# Varying a minibinder against an HTH lysR-type domain-containing protein

The target is an HTH lysR-type domain-containing protein.

Target sequence: MNRRLPPLNALKAFEAAARHGNFSAAASALYVTHGAISRQIQQLEQWLGVELFERHGRRVRLSAAGQSYLPAIQAALDSIAGATEKLTARKQGRRLNINVTPTLAMHWLLPRLTRFQLRYPGVELRLATSDASINK

Starting binder sequence: SPEDEEMERLMDERLRGMYAALEILERIVRRIKYRYGPNPGDRDIVRDAVAMAEDLRREVLEADDEFDEFLEEAEERRRQ

Computed backbone of the complex, before any changes:
Amino acid sequence: MNRRLPPLNALKAFEAAARHGNFSAAASALYVTHGAISRQIQQLEQWLGVELFERHGRRVRLSAAGQSYLPAIQAALDSIAGATEKLTARKQGRRLNINVTPTLAMHWLLPRLTRFQLRYPGVELRLATSDASINK
Amino acid sequence: SPEDEEMERLMDERLRGMYAALEILERIVRRIKYRYGPNPGDRDIVRDAVAMAEDLRREVLEADDEFDEFLEEAEERRRQ
Repeated sequence: MNRRLPPLNALKAFEAAARHGNFSAAASALYVTHGAISRQIQQLEQWLGVELFERHGRRVRLSAAGQSYLPAIQAALDSIAGATEKLTARKQGRRLNINVTPTLAMHWLLPRLTRFQLRYPGVELRLATSDASINK
Repeated sequence: SPEDEEMERLMDERLRGMYAALEILERIVRRIKYRYGPNPGDRDIVRDAVAMAEDLRREVLEADDEFDEFLEEAEERRRQ
């Protein structure tokens, strides 16, 4: 079956921008530039033929079309993420391997993950550092 | 003002780190929901993972609001 789909990165950019309410926050969350987010949103809007956002200063708000589109895109991305997790799950152990990119993000993650892991030691979390934001 | 420009840079960098951390934590929670959600004996794991991400999200949104307020105040100072 040939599916007519917009670019996947554009859908990810749309979902992140809608979730965070501004393009800079979405760019930070996805480890790309603000310009990259803006281009991906523009590409998606051109592909769809509708505008998905309205600008309000540093913030963006979903248009009516964006509000109607978002639940389907979130469900689709969640379905892909779930299938990926199922495919890579191991029969033994509960180790979750997550790549962590910026050093500053670790300051916000470690206290929470440490407390969580002390309460649930059977859930083993492994955080791998990435220097994608450093290596540009 | 040079002090305002430096503070803006520091607040922006901190907020970027917070959003990156939130995205990572939300991915962890999605994986926890997938692995433990089907088992009723693991409801506490899933509930506490969700709460952990919600706590960080609240803090991120507060920091983002503080940054917006700073930017408005800094702009007003430049006009004086």

All structures and binding outcomes here are computer predictions, not measurements.

## 1. Arg14Leu, Tyr19Trp, Asp42Trp

Swapping Arg14Leu, Tyr19Trp and Asp42Trp into the binder is predicted to diminish binding greatly. In the starting design, Arg14 of helix 1 rests against target Trp108, Tyr19 covers target His20 and Ala25, and loop residue Asp42 has no steady partner. The mutant cannot be placed reliably on the target, so its contacts offer no explanation. The starting design remains the incumbent, the best so far and the basis for the next mutant.

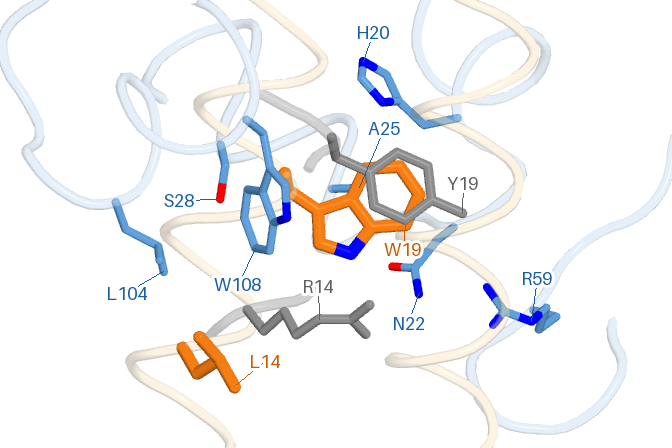
Tyr19Trp and Arg14Leu near target His20, Ala25 and Trp108, with old side chains gray, new ones orange and target residues blue. These views use one predicted model apiece and draw its polar contacts as dashes; some don't hold up in repeat predictions, and the text doesn't count them.

## 2. Arg16Gln, Ala20Gln, Leu56Phe

With Arg16Gln, Ala20Gln and Leu56Phe, predicted affinity increases. In helix 1, Gln16 still touches target Ser28, while Gln20 keeps alanine's contact with target Tyr31 and adds a hydrogen bond to the Ser28 backbone. In helix 2, Phe56 meets target Trp108 and Arg112 as leucine did, though a ring may suit those flat groups better. Binder Asp55 loses its salt bridge to Arg112. No swap can be credited alone, and all three enter the new incumbent.

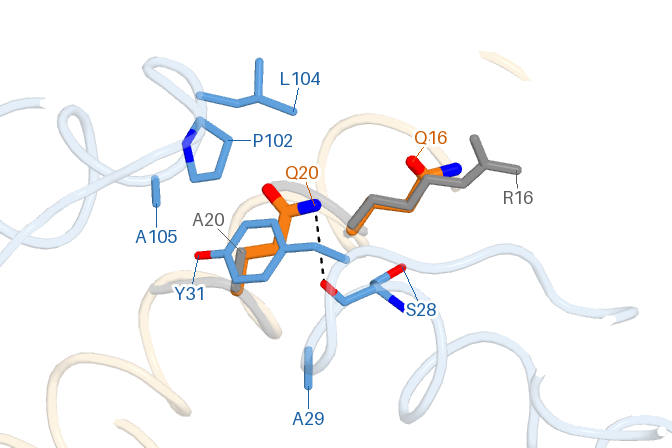
Ala20Gln and Arg16Gln beside target Ser28, Tyr31 and Pro102.

## 3. Tyr34Arg, Asp42Asn, Phe56Leu

The mutant carrying Tyr34Arg, Asp42Asn and Phe56Leu is inferior by the score and is dropped. Tyr34 of helix 1 lies across target Glu85 and Lys86, whereas arginine offers only a salt bridge to Glu85, which binder Arg35 stops pairing with. Neutral Asn42 gives up the incumbent's salt bridge to target Arg94, and Leu56 keeps phenylalanine's partners. Any of the three could contribute.

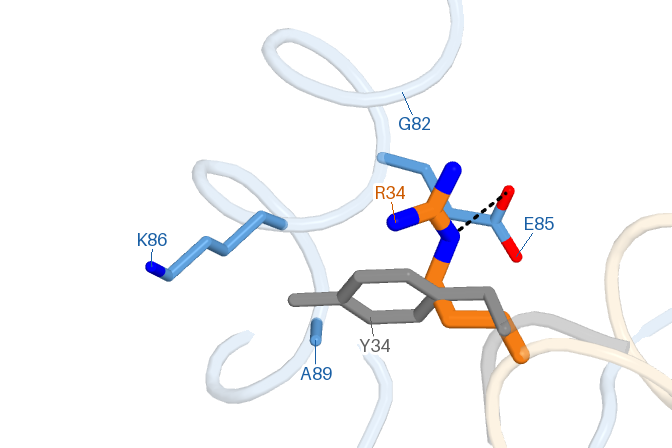
Tyr34Arg alongside target Glu85 and Lys86.

## 4. Glu26Gln, Arg35Trp, Asp64Tyr

Predicted affinity decreases with Glu26Gln, Arg35Trp and Asp64Tyr, so the incumbent stays. Each swap removes a paired charge. Gln26 holds target Arg19 by just a hydrogen bond, Trp35 leaves target Glu85 for the stretch from Ala89 to Arg94, and Tyr64 in helix 2 cannot form salt bridges with target Arg58 and Arg59. The new neutral contacts apparently fail to compensate.

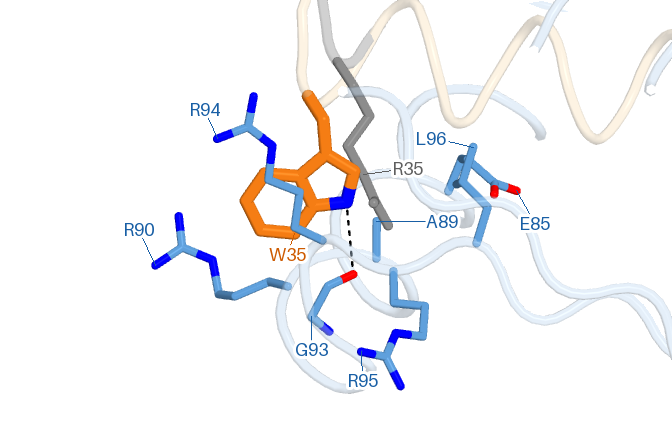
Arg35Trp among target Glu85, Ala89, Gly93 and Arg94.

## 5. Met18Glu

On its own, Met18Glu is predicted to diminish binding and is not kept. Both side chains reach from helix 1 to target Trp108. Methionine is flexible and nonpolar, so it probably suits the indole ring better than a carboxylate, which prefers to stay in water.

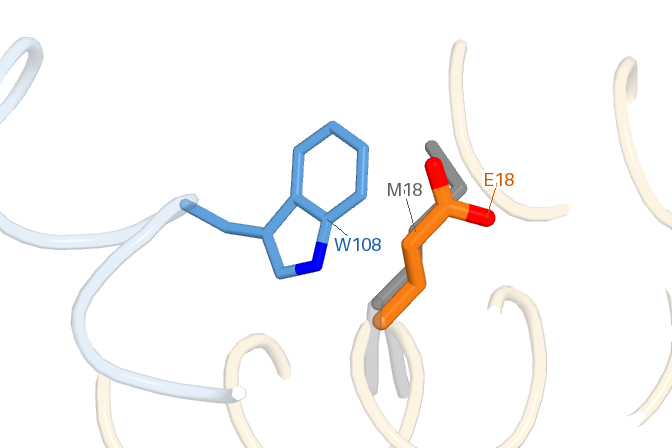
Met18Glu next to target Trp108.

## 6. Tyr19Met

Tyr19Met is inferior to the incumbent by the score. Tyrosine spans target His20 and Ala25, while methionine reaches only Ala25. The broad ring seems to cover this patch in a way that a slender chain cannot, and Tyr19 stays.

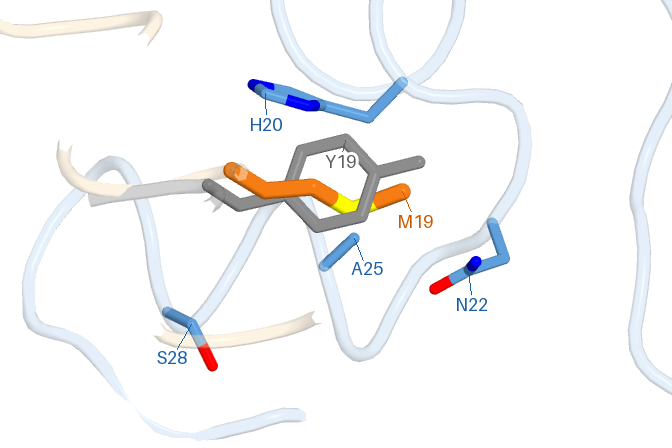
Tyr19Met with target His20 and Ala25.

## 7. Ile28Trp

Predicted affinity falls with Ile28Trp, which is discarded. Isoleucine in helix 1 nestles against target Ile98 and Leu113. Tryptophan keeps Leu113 and reaches target Phe116 and Leu125 but loses Ile98, and binder Ile24 parts from target Val100. Even in a hydrophobic patch, extra bulk may disturb the fit of neighbors.

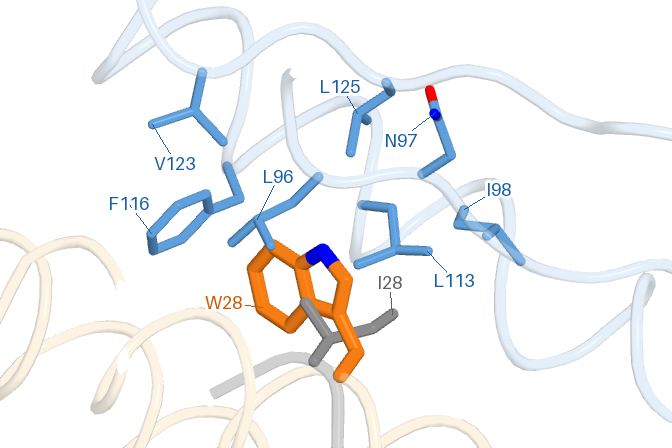
Ile28Trp amid target Ile98, Leu113, Phe116 and Leu125.

## 8. Leu61Glu

Leu61Glu is predicted to boost binding and joins the incumbent. Neither residue at this helix 2 position makes a lasting contact with the target, so contacts do not explain the gain. One possibility is that glutamate suits a solvent-facing site better than leucine.

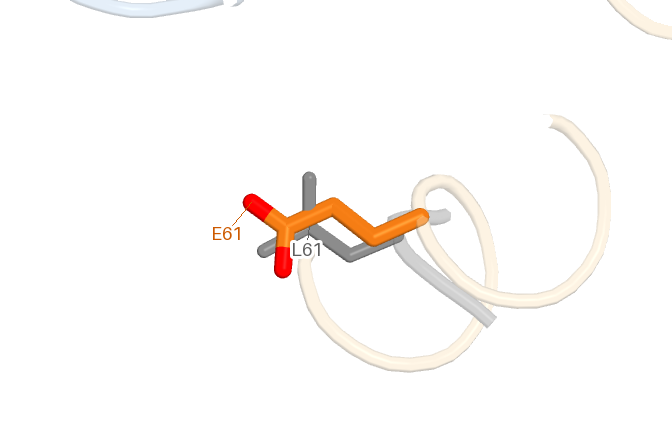
Leu61Glu, with no target residue near enough to draw.

## 9. Arg57Val

With Arg57Val, predicted affinity decreases sharply, and the incumbent stands. Arg57 of helix 2 sits near the like charge of target Arg19, which looks unfavorable, yet it forms hydrogen bonds to that residue's backbone and to target His20. Short, nonpolar valine makes neither, suggesting that the bonds outweigh the repulsion.

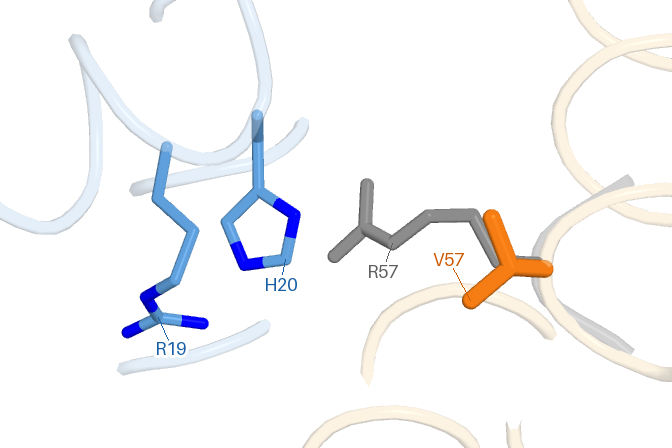
Arg57Val opposite target Arg19 and His20.

## 10. Gln16Arg, Ala21Lys, Leu22His

Together, Gln16Arg, Ala21Lys and Leu22His are far inferior by the score, and none is kept. Little Ala21 in helix 1 fits against target Ala105, Trp108 and Leu109. Lysine retains only Trp108, from which binder Arg14 and Met18 now separate. Arg16 only grazes target Ser28, and His22 preserves leucine's contact with target His20. A long, charged chain in a snug nonpolar site is a plausible cause, though it is not tested alone.

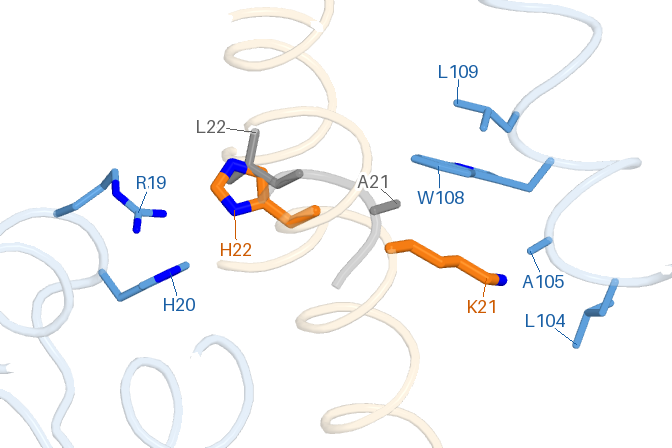
Ala21Lys and Leu22His near target His20, Ala105, Trp108 and Leu109.

## 11. Glu13Thr

Glu13Thr leaves predicted affinity about the same. Glutamate in helix 1 hardly reaches target Leu104, while threonine settles against it. The closer contact seems to add little, and the incumbent keeps Glu13.

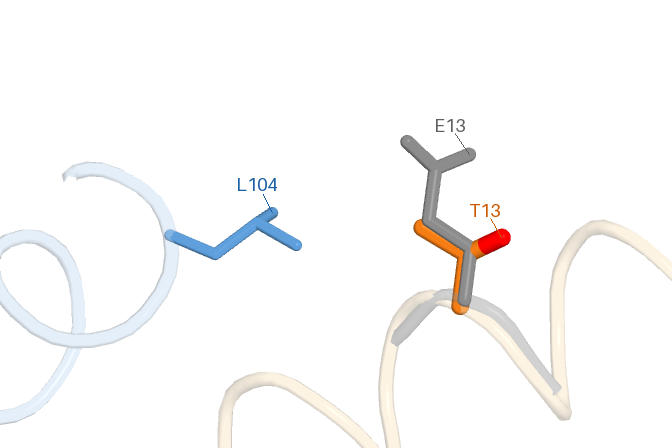
Glu13Thr beside target Leu104.

## 12. Gln16Arg, Gln20Ala, Phe56Leu

Restoring three starting residues through Gln16Arg, Gln20Ala and Phe56Leu is predicted to diminish binding greatly. Gln20 lies against target Ser28, Tyr31 and Pro102, whereas alanine merely brushes target Ser28 and Ala105. Arg16 also loosens from Ser28, and Leu56 holds target Arg112 but loses Trp108. This supports the incumbent's trio as a group, and it stays.

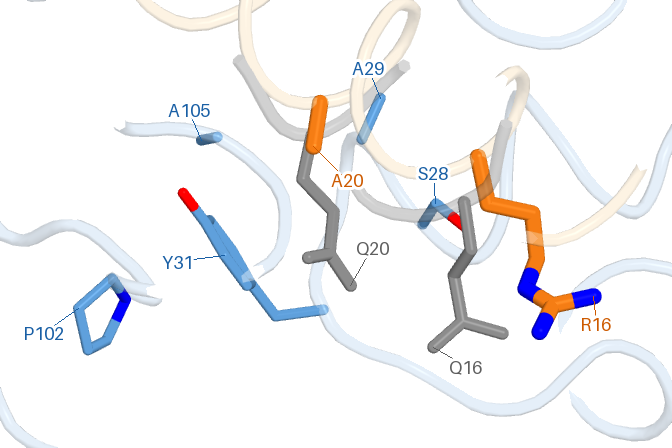
Gln20Ala and Gln16Arg with target Ser28, Tyr31 and Pro102.

## 13. Arg57Phe

The Arg57Phe mutant is far inferior by the score and is set aside. Phenylalanine is larger than valine but likewise finds no stable contact, forfeiting the hydrogen bonds to target Arg19 and His20. Bulk does not appear to substitute for arginine's polar tip.

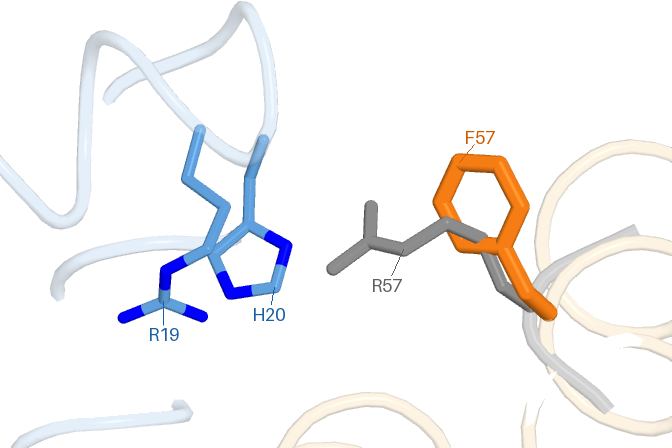
Arg57Phe near target Arg19 and His20.

## 14. Ala21Met, Glu23Trp, Leu71Asp

Predicted affinity drops steeply with Ala21Met, Glu23Trp and Leu71Asp, leaving the incumbent in place. Before the swaps, Ala21 occupies its nonpolar niche, Glu23 forms a salt bridge with target Arg19, and Leu71 of helix 2 skims target Arg58. The mutant's placement is too uncertain to read new contacts. Crowding at binder position 21 and the missing charge at 23 are both reasonable suspects.

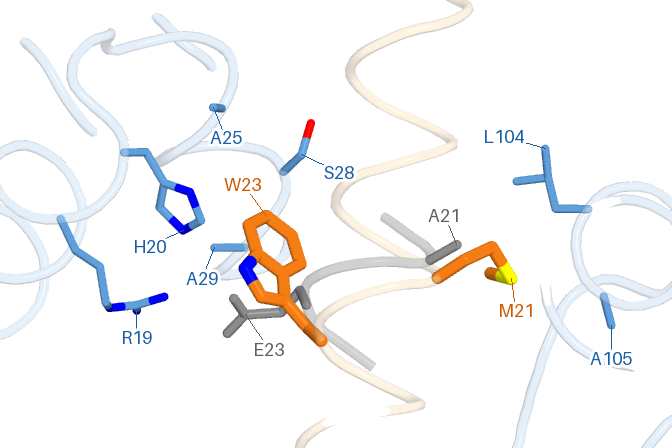
Ala21Met and Glu23Trp by target Arg19, Ala29 and Ala105.

## 15. Arg57Glu

Reversing a charge with Arg57Glu is predicted to diminish binding severely. Glutamate might be expected to attract target Arg19, but it makes no steady contact there or with target His20. Three dissimilar replacements have now lost the same hydrogen bonds, which points to a need for arginine's reach and donor groups. The incumbent retains Arg57.

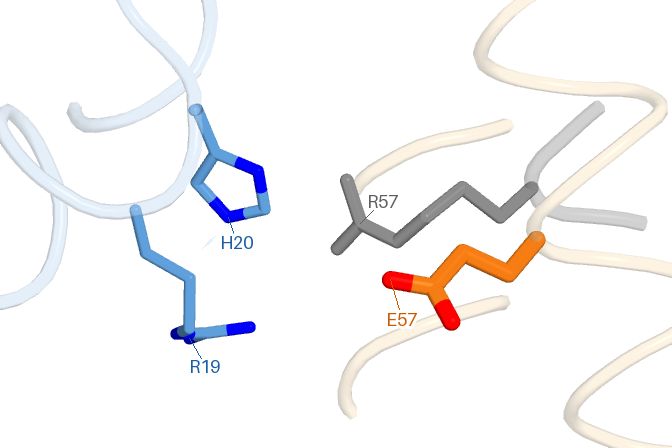
Arg57Glu with target Arg19 and His20.

## 16. Glu26Phe, Phe56Met, Asp68Glu

Combining Glu26Phe, Phe56Met and Asp68Glu causes a large decrease in predicted affinity, so none carries forward. Phe26 leans on target Arg19 and His20 but sacrifices the salt bridge to Arg19. Met56 adds target Leu109 to phenylalanine's partners. In helix 2, Glu68 pairs with target Arg58 alone, where aspartate also held Arg59. The lost charge pairs may outweigh the added packing, although the effects cannot be separated.

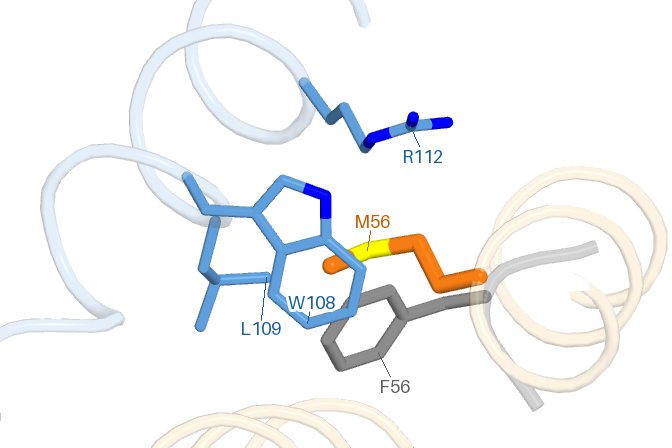
Phe56Met against target Trp108, Leu109 and Arg112.

## 17. Arg27Asn, Asp65Arg, Phe67Met

The mutant with Arg27Asn, Asp65Arg and Phe67Met is superior by the score and becomes the incumbent. Its direct contacts do not show why. Asn27 in helix 1 loses arginine's hydrogen bond to the backbone of target Asn99. In helix 2, Arg65 gives up aspartate's salt bridge to target Arg59, and Met67 touches target Arg58 as phenylalanine did. Elsewhere, binder Arg30 gains a salt bridge with target Asp78, which may contribute.

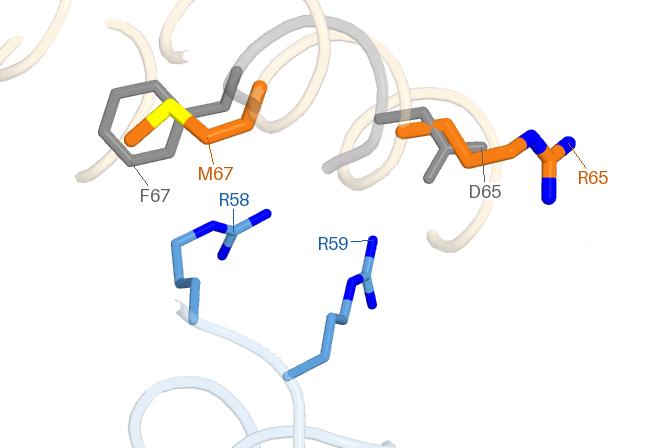
Phe67Met and Asp65Arg beside target Arg58 and Arg59.

## 18. Ala49Met

Predicted binding is essentially unchanged by Ala49Met, and the incumbent is retained. Both residues contact target Phe116 from helix 2. Binder Ile32 loses touch with that ring, while binder Tyr36 and Asp42 gain contacts with target Arg94, so gains and losses may cancel.

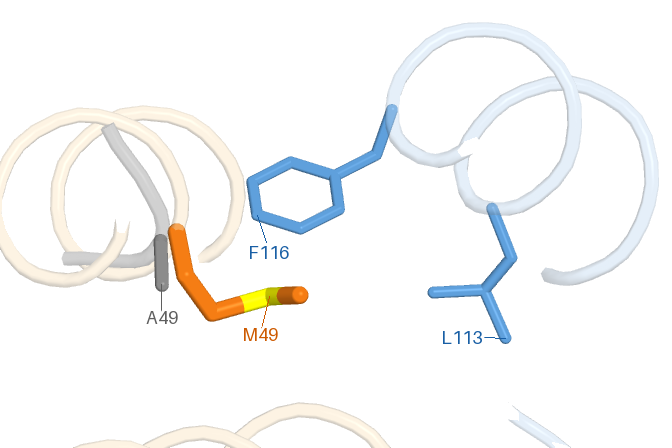
Ala49Met next to target Leu113 and Phe116.

## The resulting design and what the target favors

The best design is mutant 17, far superior to the start by the score and with a confidently predicted interface. It carries Arg16Gln, Ala20Gln, Arg27Asn, Leu56Phe, Leu61Glu, Asp65Arg and Phe67Met.

Final binder sequence: SPEDEEMERLMDERLQGMYQALEILENIVRRIKYRYGPNPGDRDIVRDAVAMAEDFRREVEEADREMDEFLEEAEERRRQ

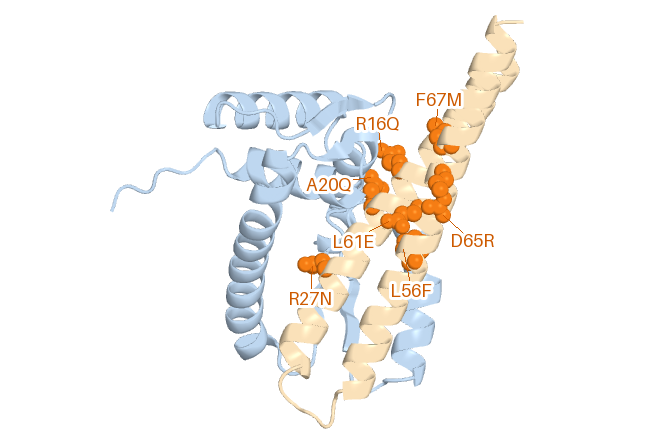
The whole final complex, with the target pale blue, the binder pale orange and side chains that differ from the start as orange spheres.

The predictions favor a closely fitted nonpolar center. Binder Met18, a small Ala21 and an aromatic Phe56 gather around target Trp108, while binder Ile24, Leu25, Ile28 and Met52 cover the surface around target Leu109 and Leu113. Nearby, they favor a ring at binder position 19 against target His20, and glutamines at 16 and 20 by target Ser28, whose benefit is seen jointly with Phe56.

Around this center, the modelled interface is held by polar partners. Acidic binder residues 23 and 26 face target Arg19, acidic 64 and 68 face target Arg58 and Arg59, and binder Arg30 and Arg31 pair with target Asp78 and Glu85. The strongest single-swap evidence is for arginine at binder position 57, bonded to the backbone of target Arg19. Glutamate is also preferred to leucine at 61, without a direct contact.

The predictions disfavor a carboxylate at binder position 18, tryptophan at 28 and replacement of Arg57. Less directly, combined swaps warn against enlarging Ala21 or trading the salt bridges at 23, 26 and 64 for neutral side chains.